# A helical minibinder against a DUF1659 domain

The binder covers a surface of a DUF1659 domain-containing protein from Bacillaceae where a helix lies beside β-strands. Aliphatic and aromatic side chains make up much of this patch, and the adjoining loops add polar and charged groups.

Target sequence: MLTNSRLVIQFGNGVDDDGKDILMTKSFTNIKTSATDSQLIAVVTALTPLQEWDLIKVDRTNIHSLV

Starting binder, 93 residues: GEEEESEEERQRRIERALRRILRRLARENPEITEEDIERYVRRFRRRGPFGLFEEDLSSEEARFLFRAVLELAEEFSPGKRDVLRAAMDSFLQ

A model of the two together, with the target as the first chain:
């Protein structure tokens, strides 16, 4: 039974003076288990224009309880 | 000169709108103080909408902030109201 869903979002903001990517990661551990991937992406893409960092990646991790 | 708004100016307009929305929603959430609102706006300024959720927030505080951020997105993404409202019900418990 799916009991937990976690969303991990990675953002980028160019490169630093050494040529390394400037990255930031945000996590949400209280995602509704019934949320579809499309619904989660709709939220993330609606919020991304409110800030200047580039959206790199959106990952979802699901935990299924066997008991 | 001619108005071409810098990214910094645009972000200040977004920040001002966020403050206005937070104050309006706080009328229905008396635990939220003016000091809290200014702290949320400062955090938004530094890290954007996703940065508001870095702490271990209570469910009610998280829902309050999430509603505020989605209303802000609705204001700056015209015509997306129904999608955002549906997503709000699907995103948080």
């Amino acid at each position: 039974m799916l009991t937990n869903s976690r969303l991990v979002i990675q953002f980028g903001n160019g490169v630093d003076d050494d040529g390394k990517d400037i990255l930031m990661t945000k996590s949400f551990t209280n995602i509704k288990t019934s949320a579809t991937d499309s619904q989660l992406i709709a939220v993330v893409t609606a919020l991304t224009p409110l800030q200047e960092w580039d959206l790199i990646k959106v990952d979802r991790t699901n935990i299924h309880s066997l008991v | 000169g001619e108005e071409e708004e810098s990214e910094e100016e645009r972000q200040r307009r977004i920040e001002r709108a966020l403050r206005r929305i937070l104050r309006r929603l706080a009328r229905e959430n008396p635990e939220i103080t003016e000091e809290d609102i200014e702290r949320y706006v400062r955090r938004f300024r530094r890290r954007g909408p996703f940065g508001l959720f870095e702490e271990d927030l209570s469910s009610e505080e998280a829902r309050f902030l999430f509603r505020a951020v989605l209303e802000l997105a609705e204001e700056f993404s015209p015509g997306k109201r129904d999608v955002l409202r549906a997503a709000m019900d699907s995103f948080l418990q």

The structures and binding effects described here may be plausible, but all are computed rather than measured. Each mutant is made from, and compared with, the best design so far, called the template.

## 1. p.Ser77Gln

Binder loop residue Ser77 grazes target Ala46. With glutamine there, the ranking is essentially unchanged. Gln77 rests against Ala46 and hydrogen-bonds to its backbone, perhaps gaining no more than it costs to immobilize a flexible side chain. Serine stays.

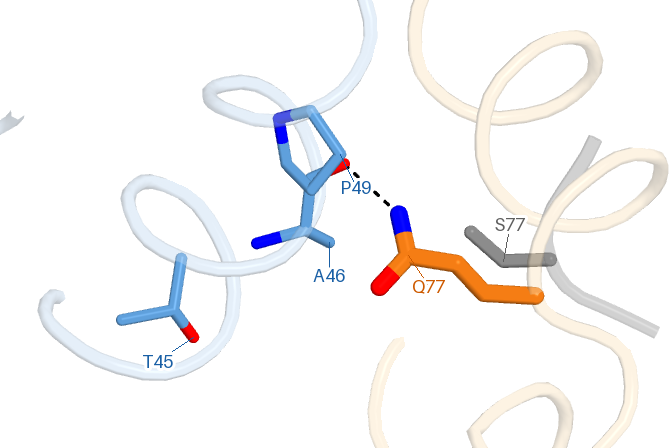
p.Ser77Gln near target Thr45, Ala46 and Pro49, with the old side chain gray, the new one orange and target residues blue. Here and below, any dashes link polar atoms that lie close in one sampled model; the discussion ignores those that don't recur across predictions.

## 2. p.Gly48Asp

Gly48, in the loop before binder helix 3, lightly contacts target Gln51. The mutant ranks worse. Asp48 reaches target Met24 and forms a salt bridge with Lys26, but binder Pro49, Phe50 and Phe91 lose hydrophobic contacts. Glycine may give the turn the freedom to seat its neighbors.

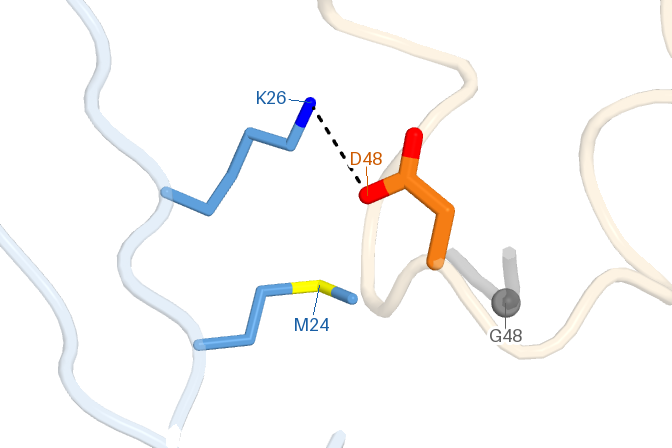
p.Gly48Asp near target Met24 and Lys26, with the old binder overlaid on the new pose.

## 3. p.Phe53Leu

Phe53, in binder helix 3, lies against target Phe28. Leucine is favored by the calculation, and this mutant becomes the template. Leu53 keeps that contact, the backbones of binder residues 50 and 53 hydrogen-bond to target Lys26, and binder Glu55 pairs with target Arg6. The smaller hydrophobe probably lets the helix settle against the strands.

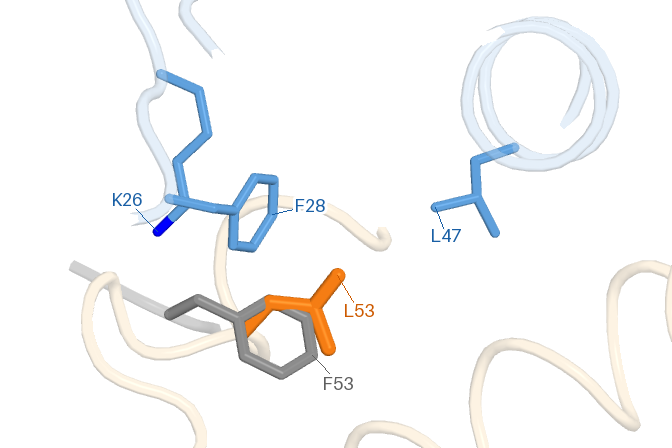
p.Phe53Leu with target Lys26, Phe28 and Leu47.

## 4. p.Phe50Tyr, p.Glu54Phe, p.Leu70Ala and p.Gln93Leu

Binder Phe50 sits among target Ile9, Phe11 and Leu47, while Glu54 skims target Lys26 and Phe28. Leu70 meets target Val43, and Gln93 hydrogen-bonds to the target backbone at Asn30 and Ile31. The combination ranks far worse.

Tyr50 bonds to the target helix backbone and Phe54 finds hydrophobic partners, but Ala70 disengages, Leu93 loses the hydrogen bonds and Leu53 leaves target Phe28. Added bulk may displace helix 3, although no single mutation can be blamed.

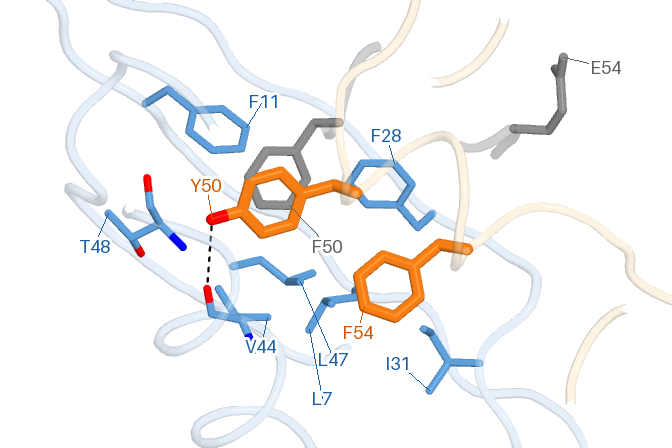
p.Phe50Tyr and p.Glu54Phe amid target Leu7, Phe11, Phe28, Ile31, Val44, Leu47 and Thr48.

## 5. p.Val69Phe, p.Leu72Phe, p.Leu84Val and p.Gln93Pro

Binder Val69, Leu72 and Leu84 cover the target helix at Leu47, Leu50 and Val43/Ala46, respectively, and Gln93 holds the target's Asn30 loop. This set is computed to be strongly unfavorable. The complex cannot be modelled reliably, so crowding by the new rings is only a guess.

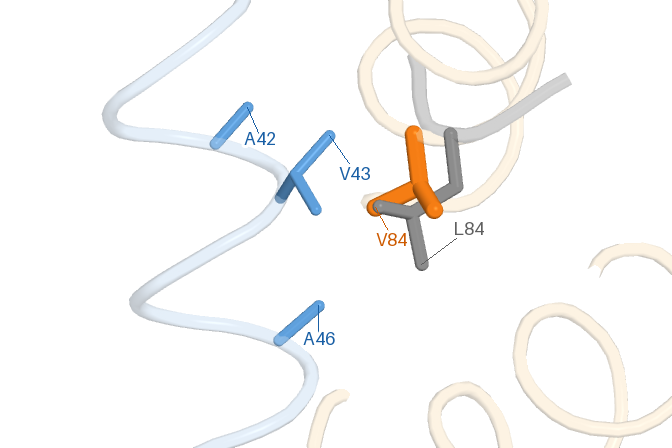
p.Leu84Val with target Ala42, Val43 and Ala46.

## 6. p.Glu61Gln

Glu61, in binder helix 4, has no lasting contact with the target. Removing its charge is disfavored by the calculation. Gln61 is equally detached, yet the backbone bonds to target Lys26 and the salt bridge to Arg6 disappear. Local contacts do not explain the result.

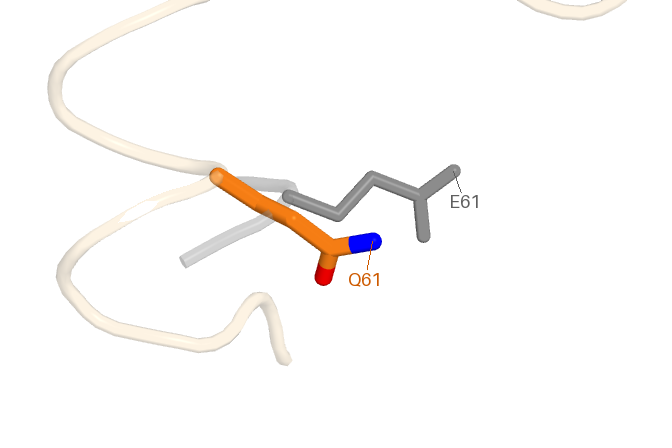
p.Glu61Gln, with no target residue near enough to draw.

## 7. p.Ser90Ala

Ser90, in binder helix 5, touches target Ala35 and hydrogen-bonds to Gln39. Alanine ranks about level with the template, which is retained. The Ala35 contact survives without the hydrogen bond, suggesting that the hydroxyl contributes little.

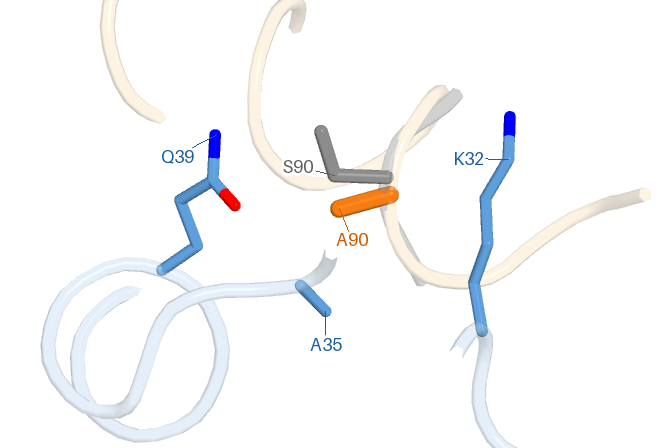
p.Ser90Ala with target Lys32, Ala35 and Gln39.

## 8. p.Glu4Gly, p.Glu7Ile, p.Leu70Val and p.Ser90Ala

Binder Glu4 and Glu7 lack regular target partners, Leu70 meets target Val43, and Ser90 contacts target Ala35 and Gln39. The mutant ranks better, and all four mutations enter the template.

Ala90 nestles against the same partners and adds a backbone hydrogen bond with target Lys32. Val70 brushes target Leu47, while Gly4 and Ile7 remain unengaged. Closer seating of helix 5 may help, but p.Ser90Ala alone is neutral, so the gain seems to need at least one other mutation.

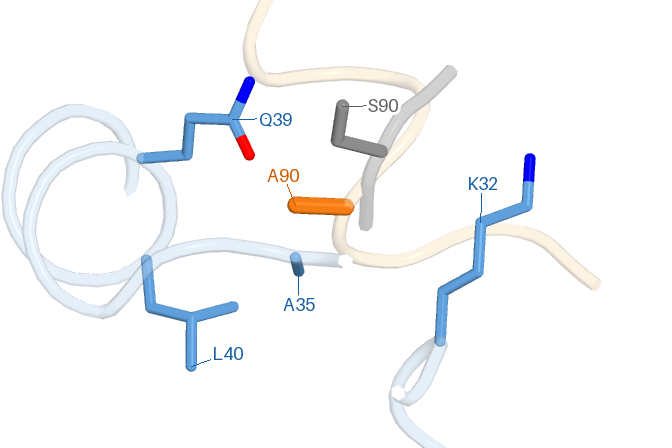
p.Ser90Ala with target Lys32, Ala35, Gln39 and Leu40.

## 9. p.Phe50Asn

Binder Phe50 occupies a pocket lined by target Ile9, Phe11, Phe28, Val44 and Leu47. Asparagine is computed to be unfavorable. It reaches only target Met24 and Lys26, hydrogen-bonding to the latter, which is probably poor compensation for a buried aromatic ring.

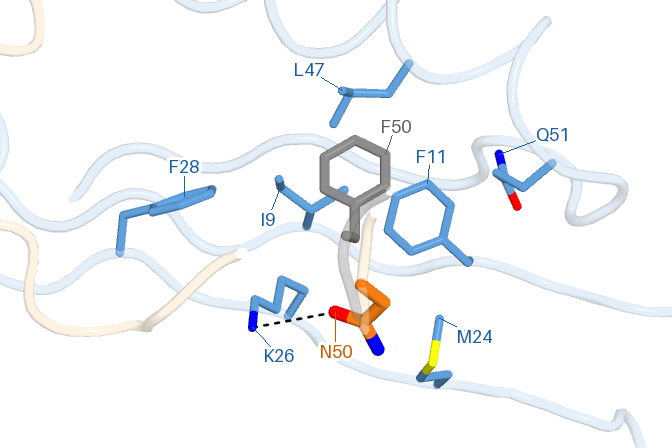
p.Phe50Asn with target Ile9, Phe11, Met24, Lys26, Phe28 and Leu47.

## 10. p.Asp56Lys and p.Leu57Tyr

In the loop after binder helix 3, Asp56 grazes target Thr29 and Asn30, and Leu57 leans on target Phe28. The pair ranks worse. Neither new side chain holds on to the target. Losing leucine's cover over Phe28 is a plausible cause, though the charge reversal may also matter.

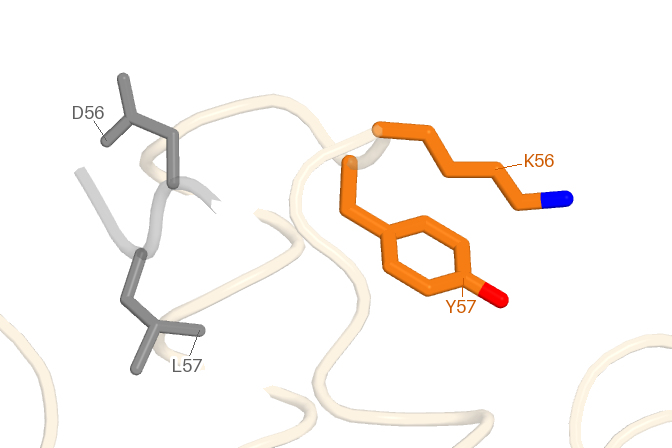
p.Asp56Lys and p.Leu57Tyr, with the old binder overlaid on the new pose and no target residue within drawing range.

## 11. p.Glu55Met

Binder Glu55 hydrogen-bonds to target Ser27 and, through its backbone, to Thr29. The calculation strongly disfavors methionine. Met55 lets go of the target, and binder Leu57 leaves target Phe28. Methionine cannot reproduce the carboxylate's hydrogen bonding, which may help hold this loop in place.

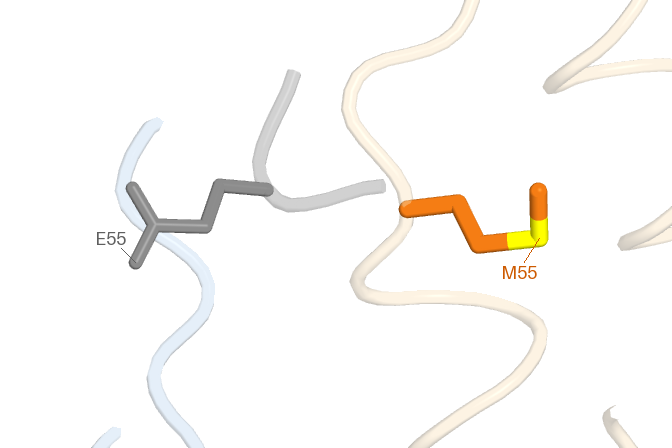
p.Glu55Met, with the old binder overlaid on the new pose and no target residue close enough to show.

## 12. p.Phe76Val

Phe76, in binder helix 4, rests on target Leu50. With valine, the design ranks worse. Val76 still reaches Leu50, but hydrogen bonds to target Lys26 and Ser27 are lost elsewhere. A short, β-branched side chain probably covers the leucine less fully and suits a helix less well.

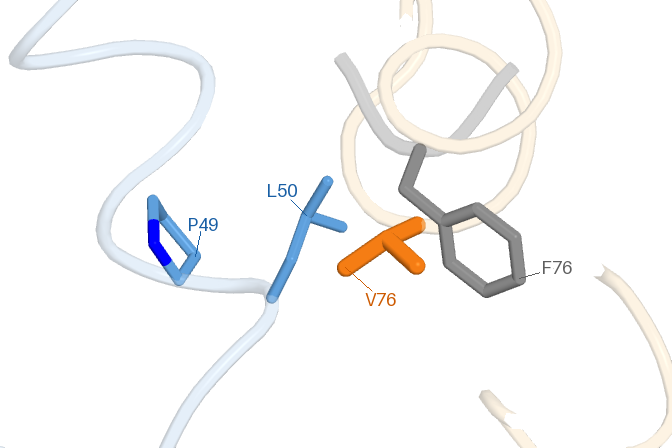
p.Phe76Val beside target Pro49 and Leu50.

## 13. p.Arg10Gln and p.Asp56His

Arg10, in binder helix 1, hydrogen-bonds to the backbone of target Pro49, and Asp56 skims target Thr29 and Asn30. Together the mutations are computed to be highly unfavorable. Neither replacement engages the target. Arginine may usefully cap the target helix's C-terminal end, but both mutants that replace Asp56 fare poorly, so either loss could be responsible.

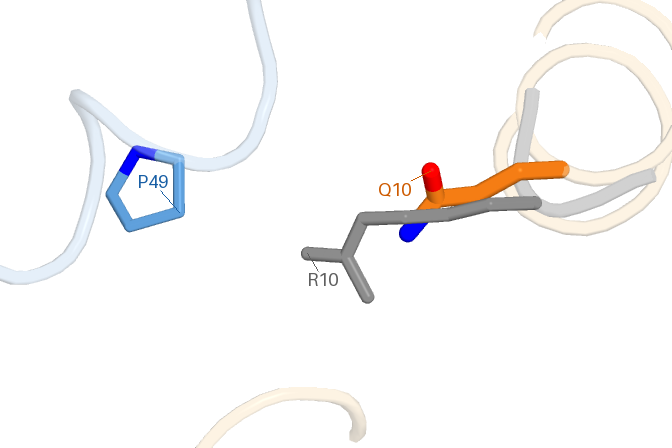
p.Arg10Gln with target Pro49.

## 14. p.Phe50Pro

Binder Phe50 fills the hydrophobic pocket while its backbone bonds to target Lys26. Proline ranks far worse. No dependable binding arrangement emerges; presumably proline leaves the pocket empty and, directly after binder Pro49, distorts helix 3.

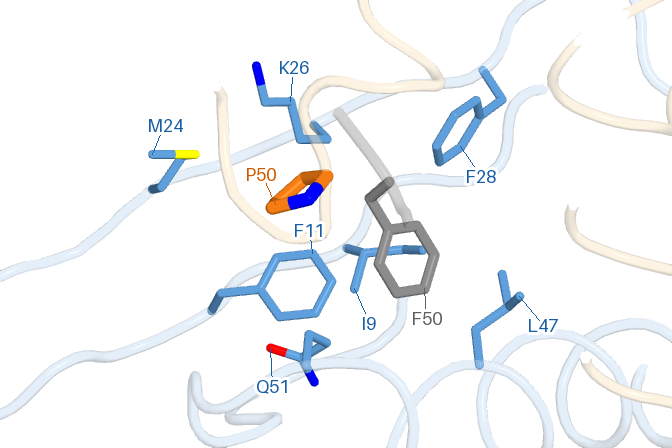
p.Phe50Pro with target Ile9, Phe11, Lys26, Phe28 and Leu47.

## 15. p.Val69Leu and p.Gln93Pro

Binder Val69 contacts target Leu47, and the terminal Gln93 hydrogen-bonds to the backbone of target Asn30. The calculation favors this mutant, making it the template.

Leu69 keeps the Leu47 contact, while Pro93 only brushes the target loop. Binder Ile7, Gln11 and Phe50 gain contacts with target Glu52, Leu50 and Thr48, respectively. The backbone bonds to target Lys26 and the bond from Glu55 to target Ser27 vanish, so they appear dispensable here. Leucine may fill the space better, but its effect is not separated from proline's.

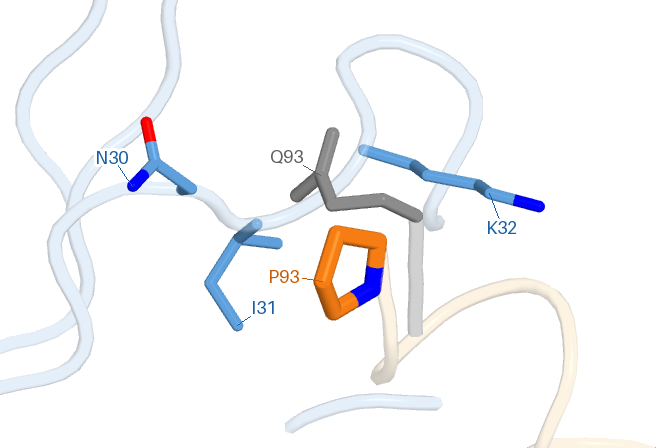
p.Gln93Pro with target Asn30, Ile31 and Lys32.

## 16. p.Phe66Met and p.Pro93Gln

Phe66, in binder helix 4, covers target Val43, and Pro93 lightly touches target Asn30 and Lys32. The mutant is disfavored by the calculation. Met66 and binder Leu84 both lose Val43, and Gln93 merely grazes Asn30. Uncovering the valine is a likely cost, though removing proline may contribute.

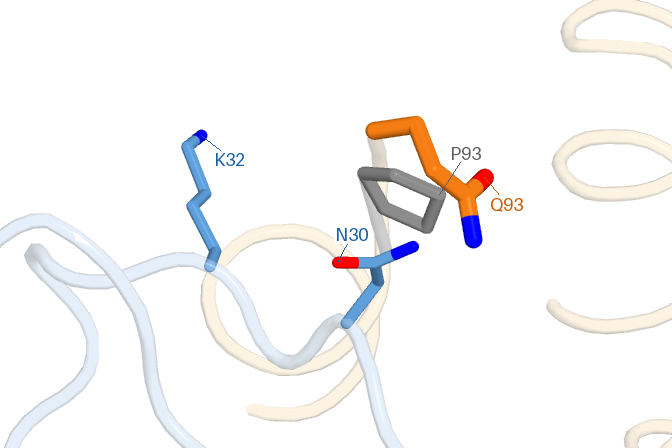
p.Pro93Gln with target Asn30 and Lys32.

## 17. p.Ser59Pro and p.Pro93Gln

Ser59, early in binder helix 4, has no consistent target partner, while Pro93 skims target Asn30 and Lys32. This pair ranks worse. Pro59 stays unengaged and Gln93 lies against both target residues, so contacts offer no clear explanation. The loss of Pro93, shared with the preceding mutant, hints that it is useful.

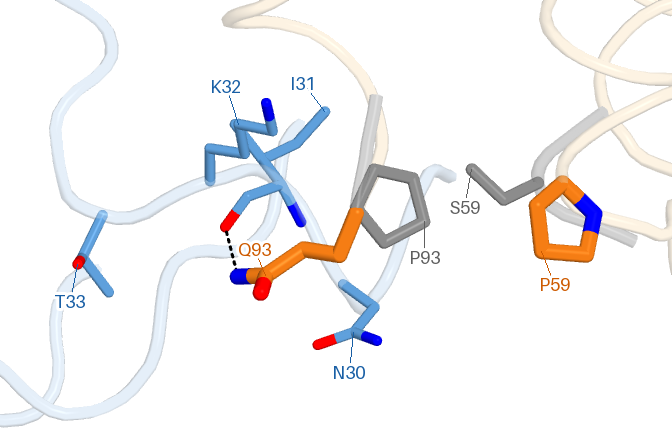
p.Pro93Gln and p.Ser59Pro with target Asn30, Ile31, Lys32 and Thr33.

## The resulting design and the target's preferences

Mutant 15 is the best overall and ranks far better than the start, with a confidently predicted interface. It carries p.Glu4Gly, p.Glu7Ile, p.Phe53Leu, p.Val69Leu, p.Leu70Val, p.Ser90Ala and p.Gln93Pro.

Final binder: GEEGESIEERQRRIERALRRILRRLARENPEITEEDIERYVRRFRRRGPFGLLEEDLSSEEARFLFRALVELAEEFSPGKRDVLRAAMDAFLP

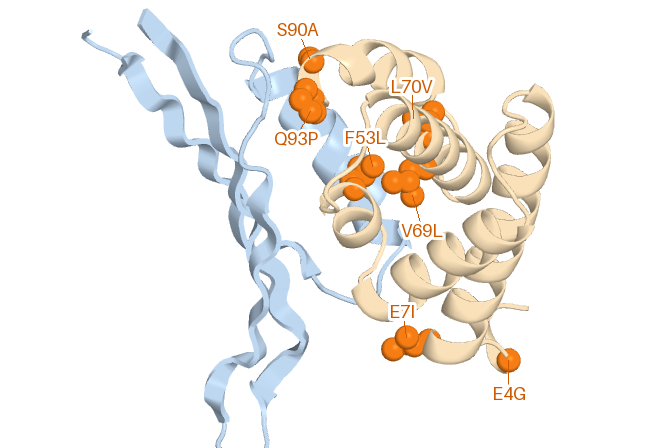
The final complex, with the target pale blue, the binder pale orange and side chains that differ from the start as orange spheres.

The predictions favor well-fitted hydrophobic cover across the target's helix and strands. Binder Phe50 fills the pocket between them, and Phe91, never varied, sits among target Leu7, Phe28, Ile31, Leu40 and Val43. Against target Phe28, leucine suits position 53 better than phenylalanine, the only gain traced to a single mutation. Along the target helix, the favored design puts Phe66 and Leu84 over target Val43, Leu69 over Leu47, and Leu72 and Phe76 over Leu50.

At the rim, the predictions favor keeping binder Gly48 and Glu55 and, less certainly, Arg10, Asp56, Leu57 and Pro93. Position 90 accepts serine or alanine, and Glu61 is preferred to glutamine despite lying off the interface. They argue against asparagine or proline at position 50, shrinking Phe76, and, tentatively, adding several bulky aromatics at once. Above all, they disfavor trading hydrophobic burial for a new hydrogen bond or salt bridge.